The target is thioredoxin-like protein Clot from Kingdonia uniflora.

Target sequence: MPLKIVDATLSTFDQVFEKFKSENKPKFILFLADKNPSTNLSWCPDCVDAEPVIYKKLEASSDDLELLRAYVGDRPTWRNPHHPWRVDSKFKLKGVPTLVRWENDTINGRLEDHEAHIESKIDALLNGN

Starting minibinder sequence: NIFLMYLDEAYYLYRLYRDYPEVRRRIRRYIRRMLRIRDREELRRAFRELSRFIDEFEARYLQ

All structures and changes in binding described here are computed predictions, and none has been checked by measurement.

Trial 1 makes the swap F47W in helix 3 of the starting binder. The likely effect is that binding gets stronger. Both the old and the new ring only graze the target's D46, so the contacts do not explain the gain. W47 is kept, and this variant becomes the reference, the best design so far, on which the next trial builds.

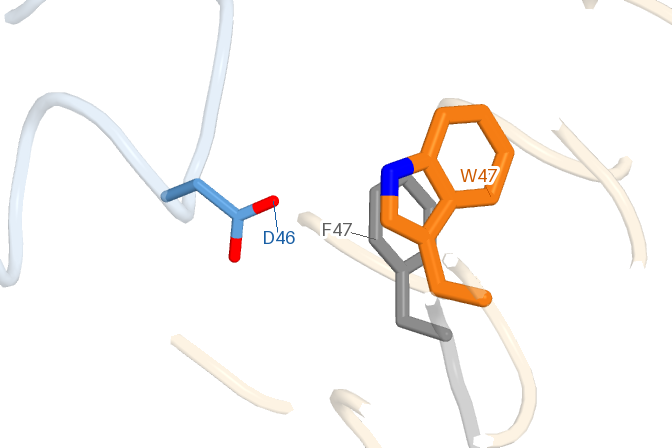
Binder swap F47W beside target D46, with the old side chain in gray, the new one in orange and the target in blue. Only one of the repeated predictions is pictured each time, with dashes for its possible hydrogen bonds; the description keeps to bonds found in a majority of the models.

Trial 2 puts E9A and L13V on the binder: predicted binding is far down against the reference. In helix 1, the binder's E9 rests against target W43, P45 and R75 and forms a salt bridge with R75, while its L13 touches target R79. The variant cannot be placed reliably on the target. Losing the charge pair and shortening both side chains could explain this, but the swaps cannot be judged separately. Neither is kept.

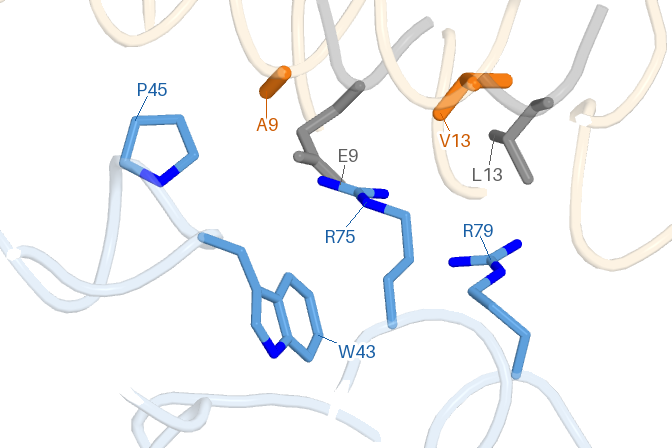
Binder swaps E9A and L13V with target W43, P45, R75 and R79.

Trial 3 pairs E9W with D55Q, and the predicted verdict on binding is much worse. The binder's E9 and D55 form salt bridges with target R75 and R79, respectively. Both replacements are neutral, and tryptophan is also much bulkier than glutamate. No dependable complex emerges, so lost charge pairing is only a plausible cause. The reference stands.

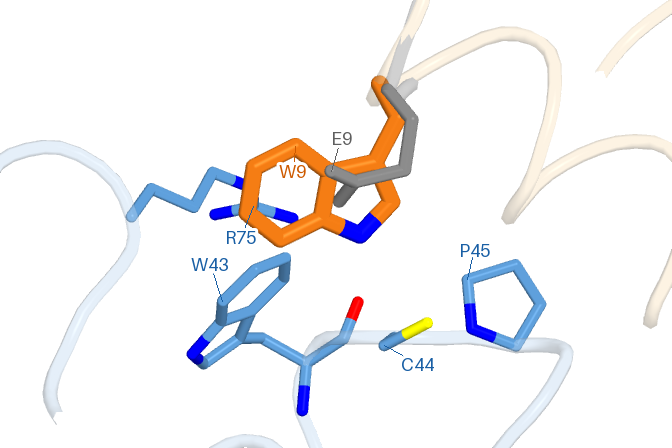
Binder swap E9W, overlaid on the earlier design's pose, with target W43, C44, P45 and R75.

Trial 4 combines Y6I, R44K and E58D. As a result, predicted affinity decreases. Binder Y6 lies against target P45 and D46 and hydrogen-bonds to D46. Binder R44 pairs with target D46 and D49 and hydrogen-bonds to H117, while binder E58 pairs with target R79. The variant's placement is uncertain. All charges are preserved, so the loss may reflect the missing tyrosine or the altered reach of the charged groups. The swaps are dropped.

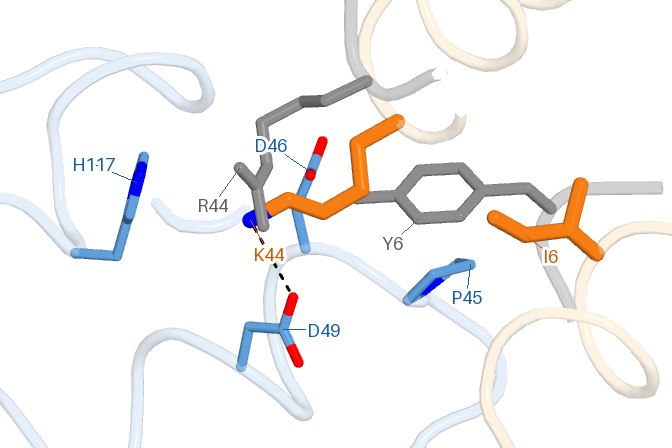
Binder swaps R44K and Y6I with target P45, D46, D49 and H117.

In trial 5, the I2R, E41L and E58H form of the binder is predicted to grip the target less tightly. Binder I2 touches target P45, V48 and D49; arginine gives up P45 and adds a salt bridge to D49. E41L removes a faint contact with target H117, and E58H trades a salt bridge with target R79 for packing against P81. Elsewhere, binder E9 leaves target P45 and pairs with R79, which loses its bridge to binder D55. The new charge pairs apparently do not cover the losses, and the reference stays.

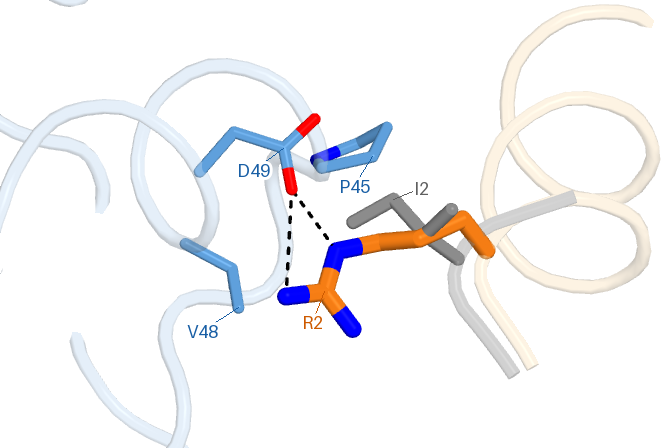
Binder swap I2R with target P45, V48 and D49.

Trial 6 tests I2Y alone. The expected effect is that binding gets much weaker. The binder's isoleucine sits against target P45, V48 and D49, and with tyrosine there is no trustworthy bound arrangement. A large, rigid ring may fit this spot poorly. I2 is retained.

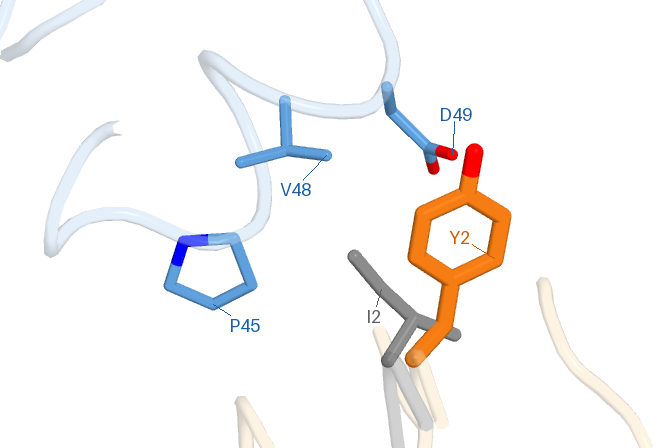
Binder swap I2Y with target P45, V48 and D49.

Trial 7 puts Y6K and I54N on the binder: computed binding is sharply down against the reference. Y6K removes the ring that covers target P45 and the hydroxyl available to D46. Binder I54 only brushes target R79, though asparagine could also weaken its helix. Without a reliable model of the complex, either swap may be responsible, and both are discarded.

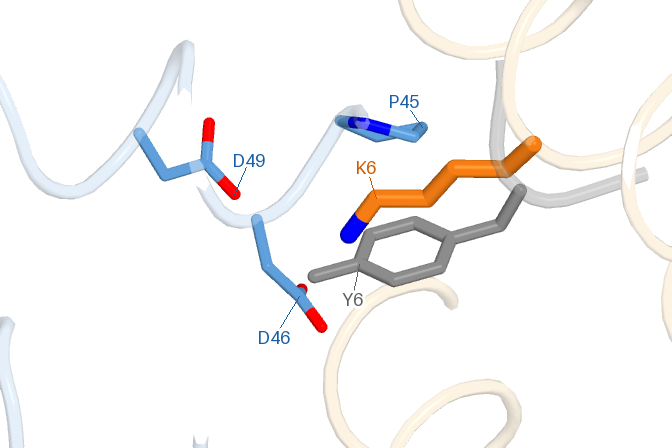
Binder swap Y6K with target P45, D46 and D49.

Trial 8 makes E41S, and the predicted verdict on binding is steady. The binder's glutamate makes only a glancing contact with target H117, and serine makes no lasting one. The salt bridge from binder E58 to target R79 also disappears, which suggests that neither interaction contributes much here. The reference keeps E41.

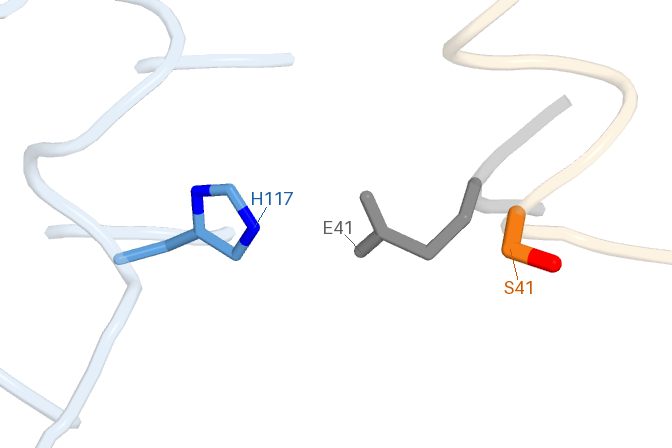
Binder swap E41S with target H117.

Trial 9 combines R40K, R44Y and D55E. As a result, modelled affinity decreases greatly. In the reference, binder R40 pairs with target D49, binder R44 with target D46 and D49, and binder D55 with target R79. The variant has no well-defined position on the target. R44Y is a natural suspect because it alone removes a charge, but it is not tested by itself. None of the three is kept.

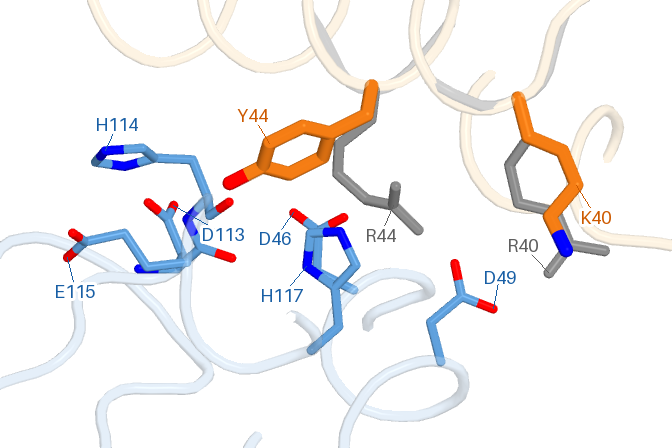
Binder swaps R44Y and R40K, overlaid on the earlier design's pose, with target D46, D49, D113, H114, E115 and H117.

In trial 10, the Y6F and E9H form of the binder is predicted to grip the target far less tightly. Phenylalanine keeps the ring but has no hydroxyl to offer target D46, and histidine cannot supply a negative charge for target R75. The complex is too uncertain to show which loss matters more. The binder retains Y6 and E9.

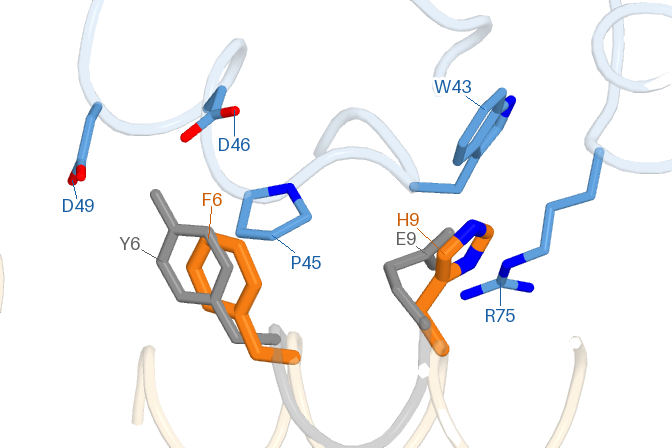
Binder swaps E9H and Y6F, overlaid on the earlier design's pose, with target W43, P45, D46, D49 and R75.

Trial 11 brings together E9S, D55F and E58P. The expected effect is that binding gets much weaker. The swaps remove three binder acids that pair with target R75 or R79, and proline may also distort helix 3. No credible bound structure is available to separate these explanations, and the reference is unchanged.

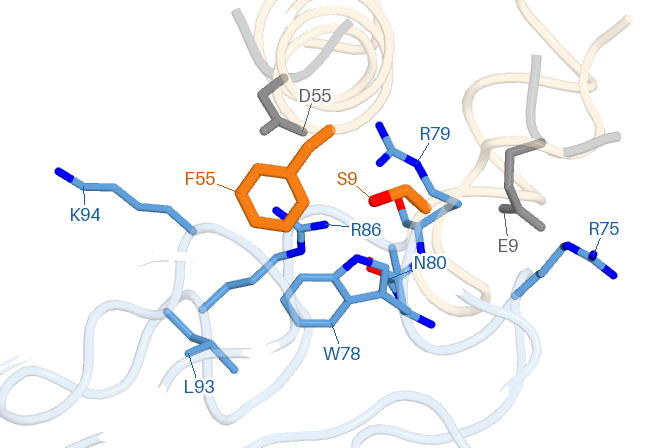
Binder swaps E9S and D55F, overlaid on the earlier design's pose, with target R75, W78, R79, N80, R86, L93 and K94.

Trial 12 puts S51D and E58V on the binder: predicted binding is far up against the reference. Binder S51 has no lasting target contact, whereas D51 makes a salt bridge and a backbone hydrogen bond with target R79, despite lying near the like-charged target D113. Binder V58 packs against that arginine in place of the E58 salt bridge.

The rest of the interface shifts too. Binder W47 settles onto target P45 and binder R48 pairs with target D46, while binder I2 leaves target P45 and V48 and binder E9 leaves target W43. The arginine may be better served by an acid at binder position 51 and a nonpolar neighbor at 58, though this trial cannot divide the credit. Both swaps enter the reference.

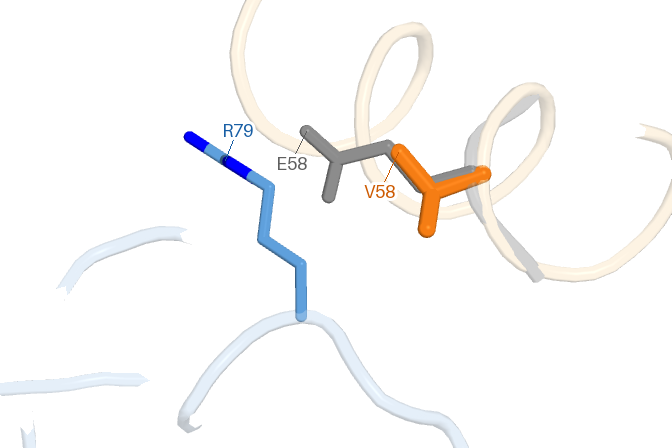
Binder swap E58V with target R79, the earlier binder overlaid on the variant's pose.

Trial 13 makes R40E, and the computed verdict on binding is steady. In the current reference, binder R40 has no persistent contact with the target, and glutamate finds none either. That probably explains why even a charge reversal is tolerated. R40 stays.

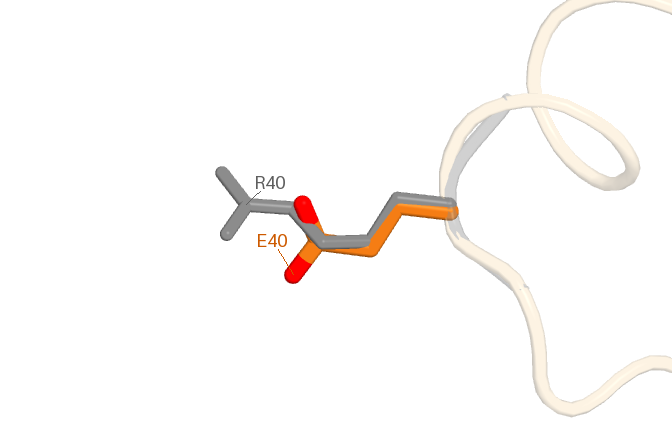
Binder swap R40E, with no target residue near enough to be drawn.

Trial 14 combines M5I, D8N and L16K in helix 1. As a result, predicted affinity increases. Binder M5 touches target P45, V48 and D49, whereas isoleucine keeps only the two nonpolar partners. Binder positions 8 and 16 make no stable target contact before or after, and binder R40 regains its salt bridge with target D49. A neater hydrophobic fit or the more positive overall charge could help, but no swap is isolated. All three join the reference.

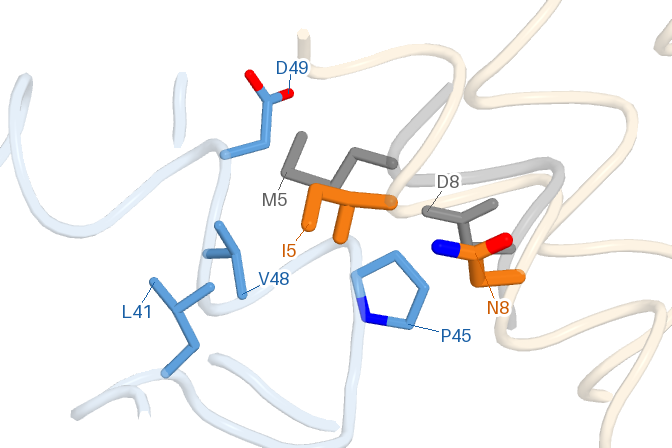
Binder swaps M5I and D8N with target L41, P45, V48 and D49.

In trial 15, the D55Q form of the binder is predicted to grip the target about as tightly. Aspartate forms salt bridges with target R79 and R86. Glutamine packs against and hydrogen-bonds to both, and also reaches the R79 backbone, which seems to compensate for the lost charge. This points toward E9W as the problem in trial 3, although that binder lacked D51 and may have depended more on D55. The reference keeps D55.

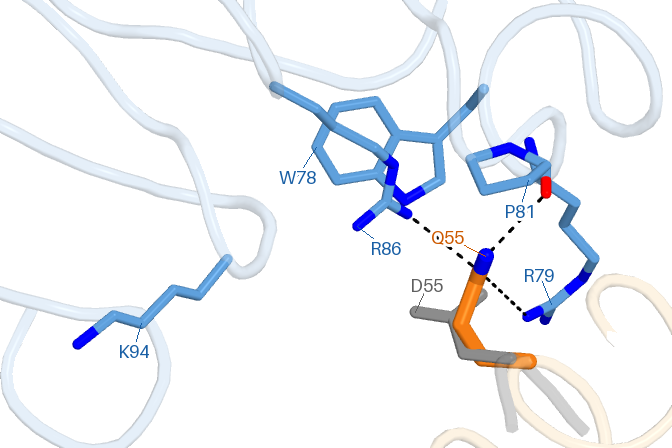
Binder swap D55Q with target W78, R79, P81, R86 and K94.

Trial 16 tests D51Q alone. The expected effect is that binding gets much weaker. Glutamine still hydrogen-bonds to target R79, but the salt bridge and backbone hydrogen bond are gone, and binder Y6 loses a hydrogen bond to target D49. The substitution tolerated at binder position 55 is costly here, suggesting that position 51 needs the charge or short reach of aspartate. D51 stays.

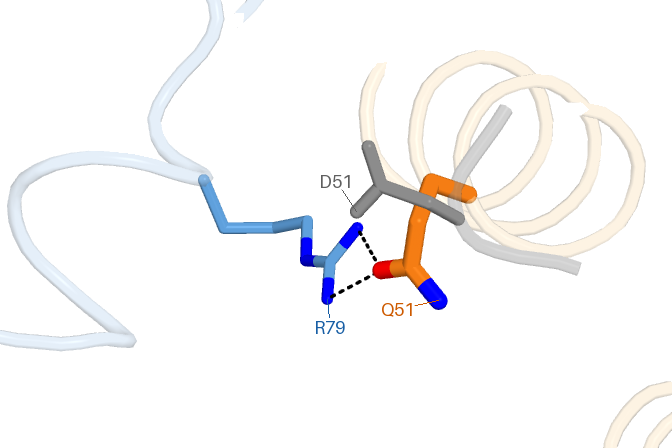
Binder swap D51Q with target R79.

Trial 17 puts R48Y on the binder: modelled binding is about level with the reference. Tyrosine keeps the arginine's packing against target D113 and H114 but loses its contact and salt bridge with D46. Binder R52 gains a hydrogen bond to the backbone of target K94, while binder V58 leaves target R79. The changes appear to cancel, and R48 is retained.

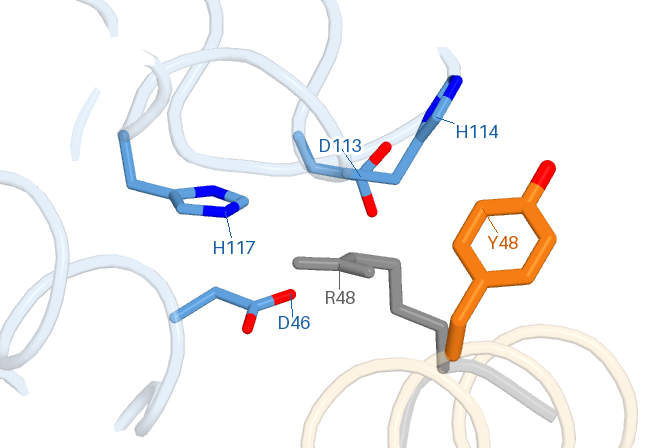
Binder swap R48Y with target D46, D113, H114 and H117.

Trial 18 combines W47F, V58E and Y61E, and the predicted verdict on binding is much worse. Binder W47 rests on target P45 and binder V58 on target R79, while binder Y61 has no regular target contact. The variant cannot be positioned with confidence. Two swaps undo earlier changes, and the loss agrees with the preference for tryptophan in trial 1, but Y61E could also disturb the binder itself. None is kept.

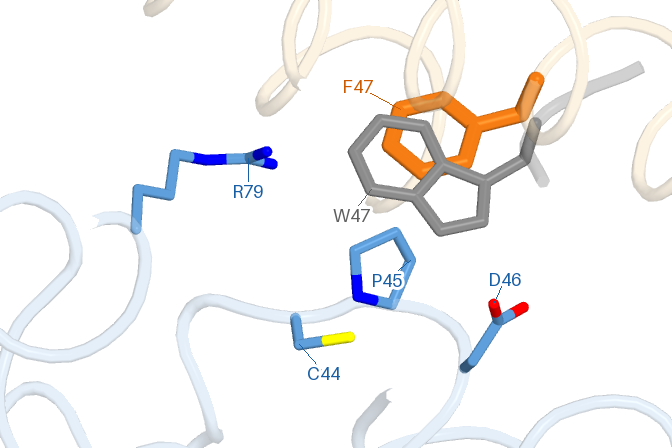
Binder swap W47F with target C44, P45, D46 and R79.

The best design overall is the reference from trial 14, carrying M5I, D8N, L16K, F47W, S51D and E58V. It is predicted to bind far more strongly than the starting binder, and its interface is modelled with confidence.

Final sequence: NIFLIYLNEAYYLYRKYRDYPEVRRRIRRYIRRMLRIRDREELRRAWRELDRFIDEFVARYLQ

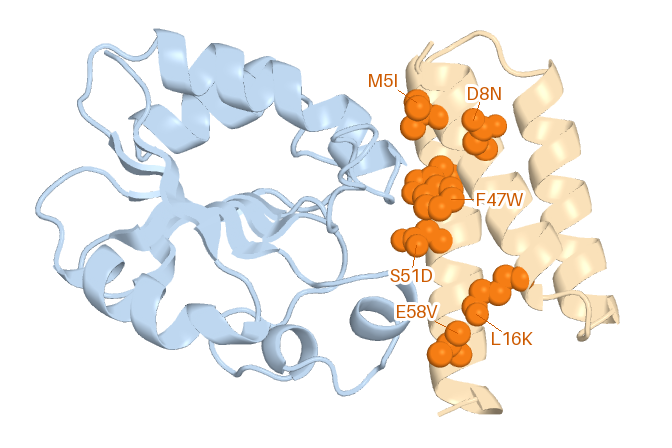
The whole final complex, with the target in pale blue, the binder in pale orange and the side chains that differ from the start as orange spheres.

The predictions favor a binder whose helix 3 surrounds target R79. The clearest preference is for aspartate at binder position 51, with I54 and V58 providing nonpolar packing nearby. Binder position 55 can engage target R79 and R86 with either aspartate or glutamine. Around target P45, D46, V48 and D49, the favored binder offers isoleucines at 2 and 5, a hydrogen-bonding tyrosine at 6, arginine at 44 and tryptophan at 47, while its glutamate at 9 pairs with target R75. Single swaps support the choices at binder positions 2, 47 and 51; the case for 5, 6, 9, 44, 54 and 58 rests on contacts and combined swaps.

The binder tolerates R40E, E41S and R48Y in the settings tried, so a modelled contact is not always a necessary one. The predictions argue against tyrosine at binder position 2 and glutamine at 51, and for caution in replacing Y6, E9 or R44, since every variant that changes one of them is expected to bind more weakly.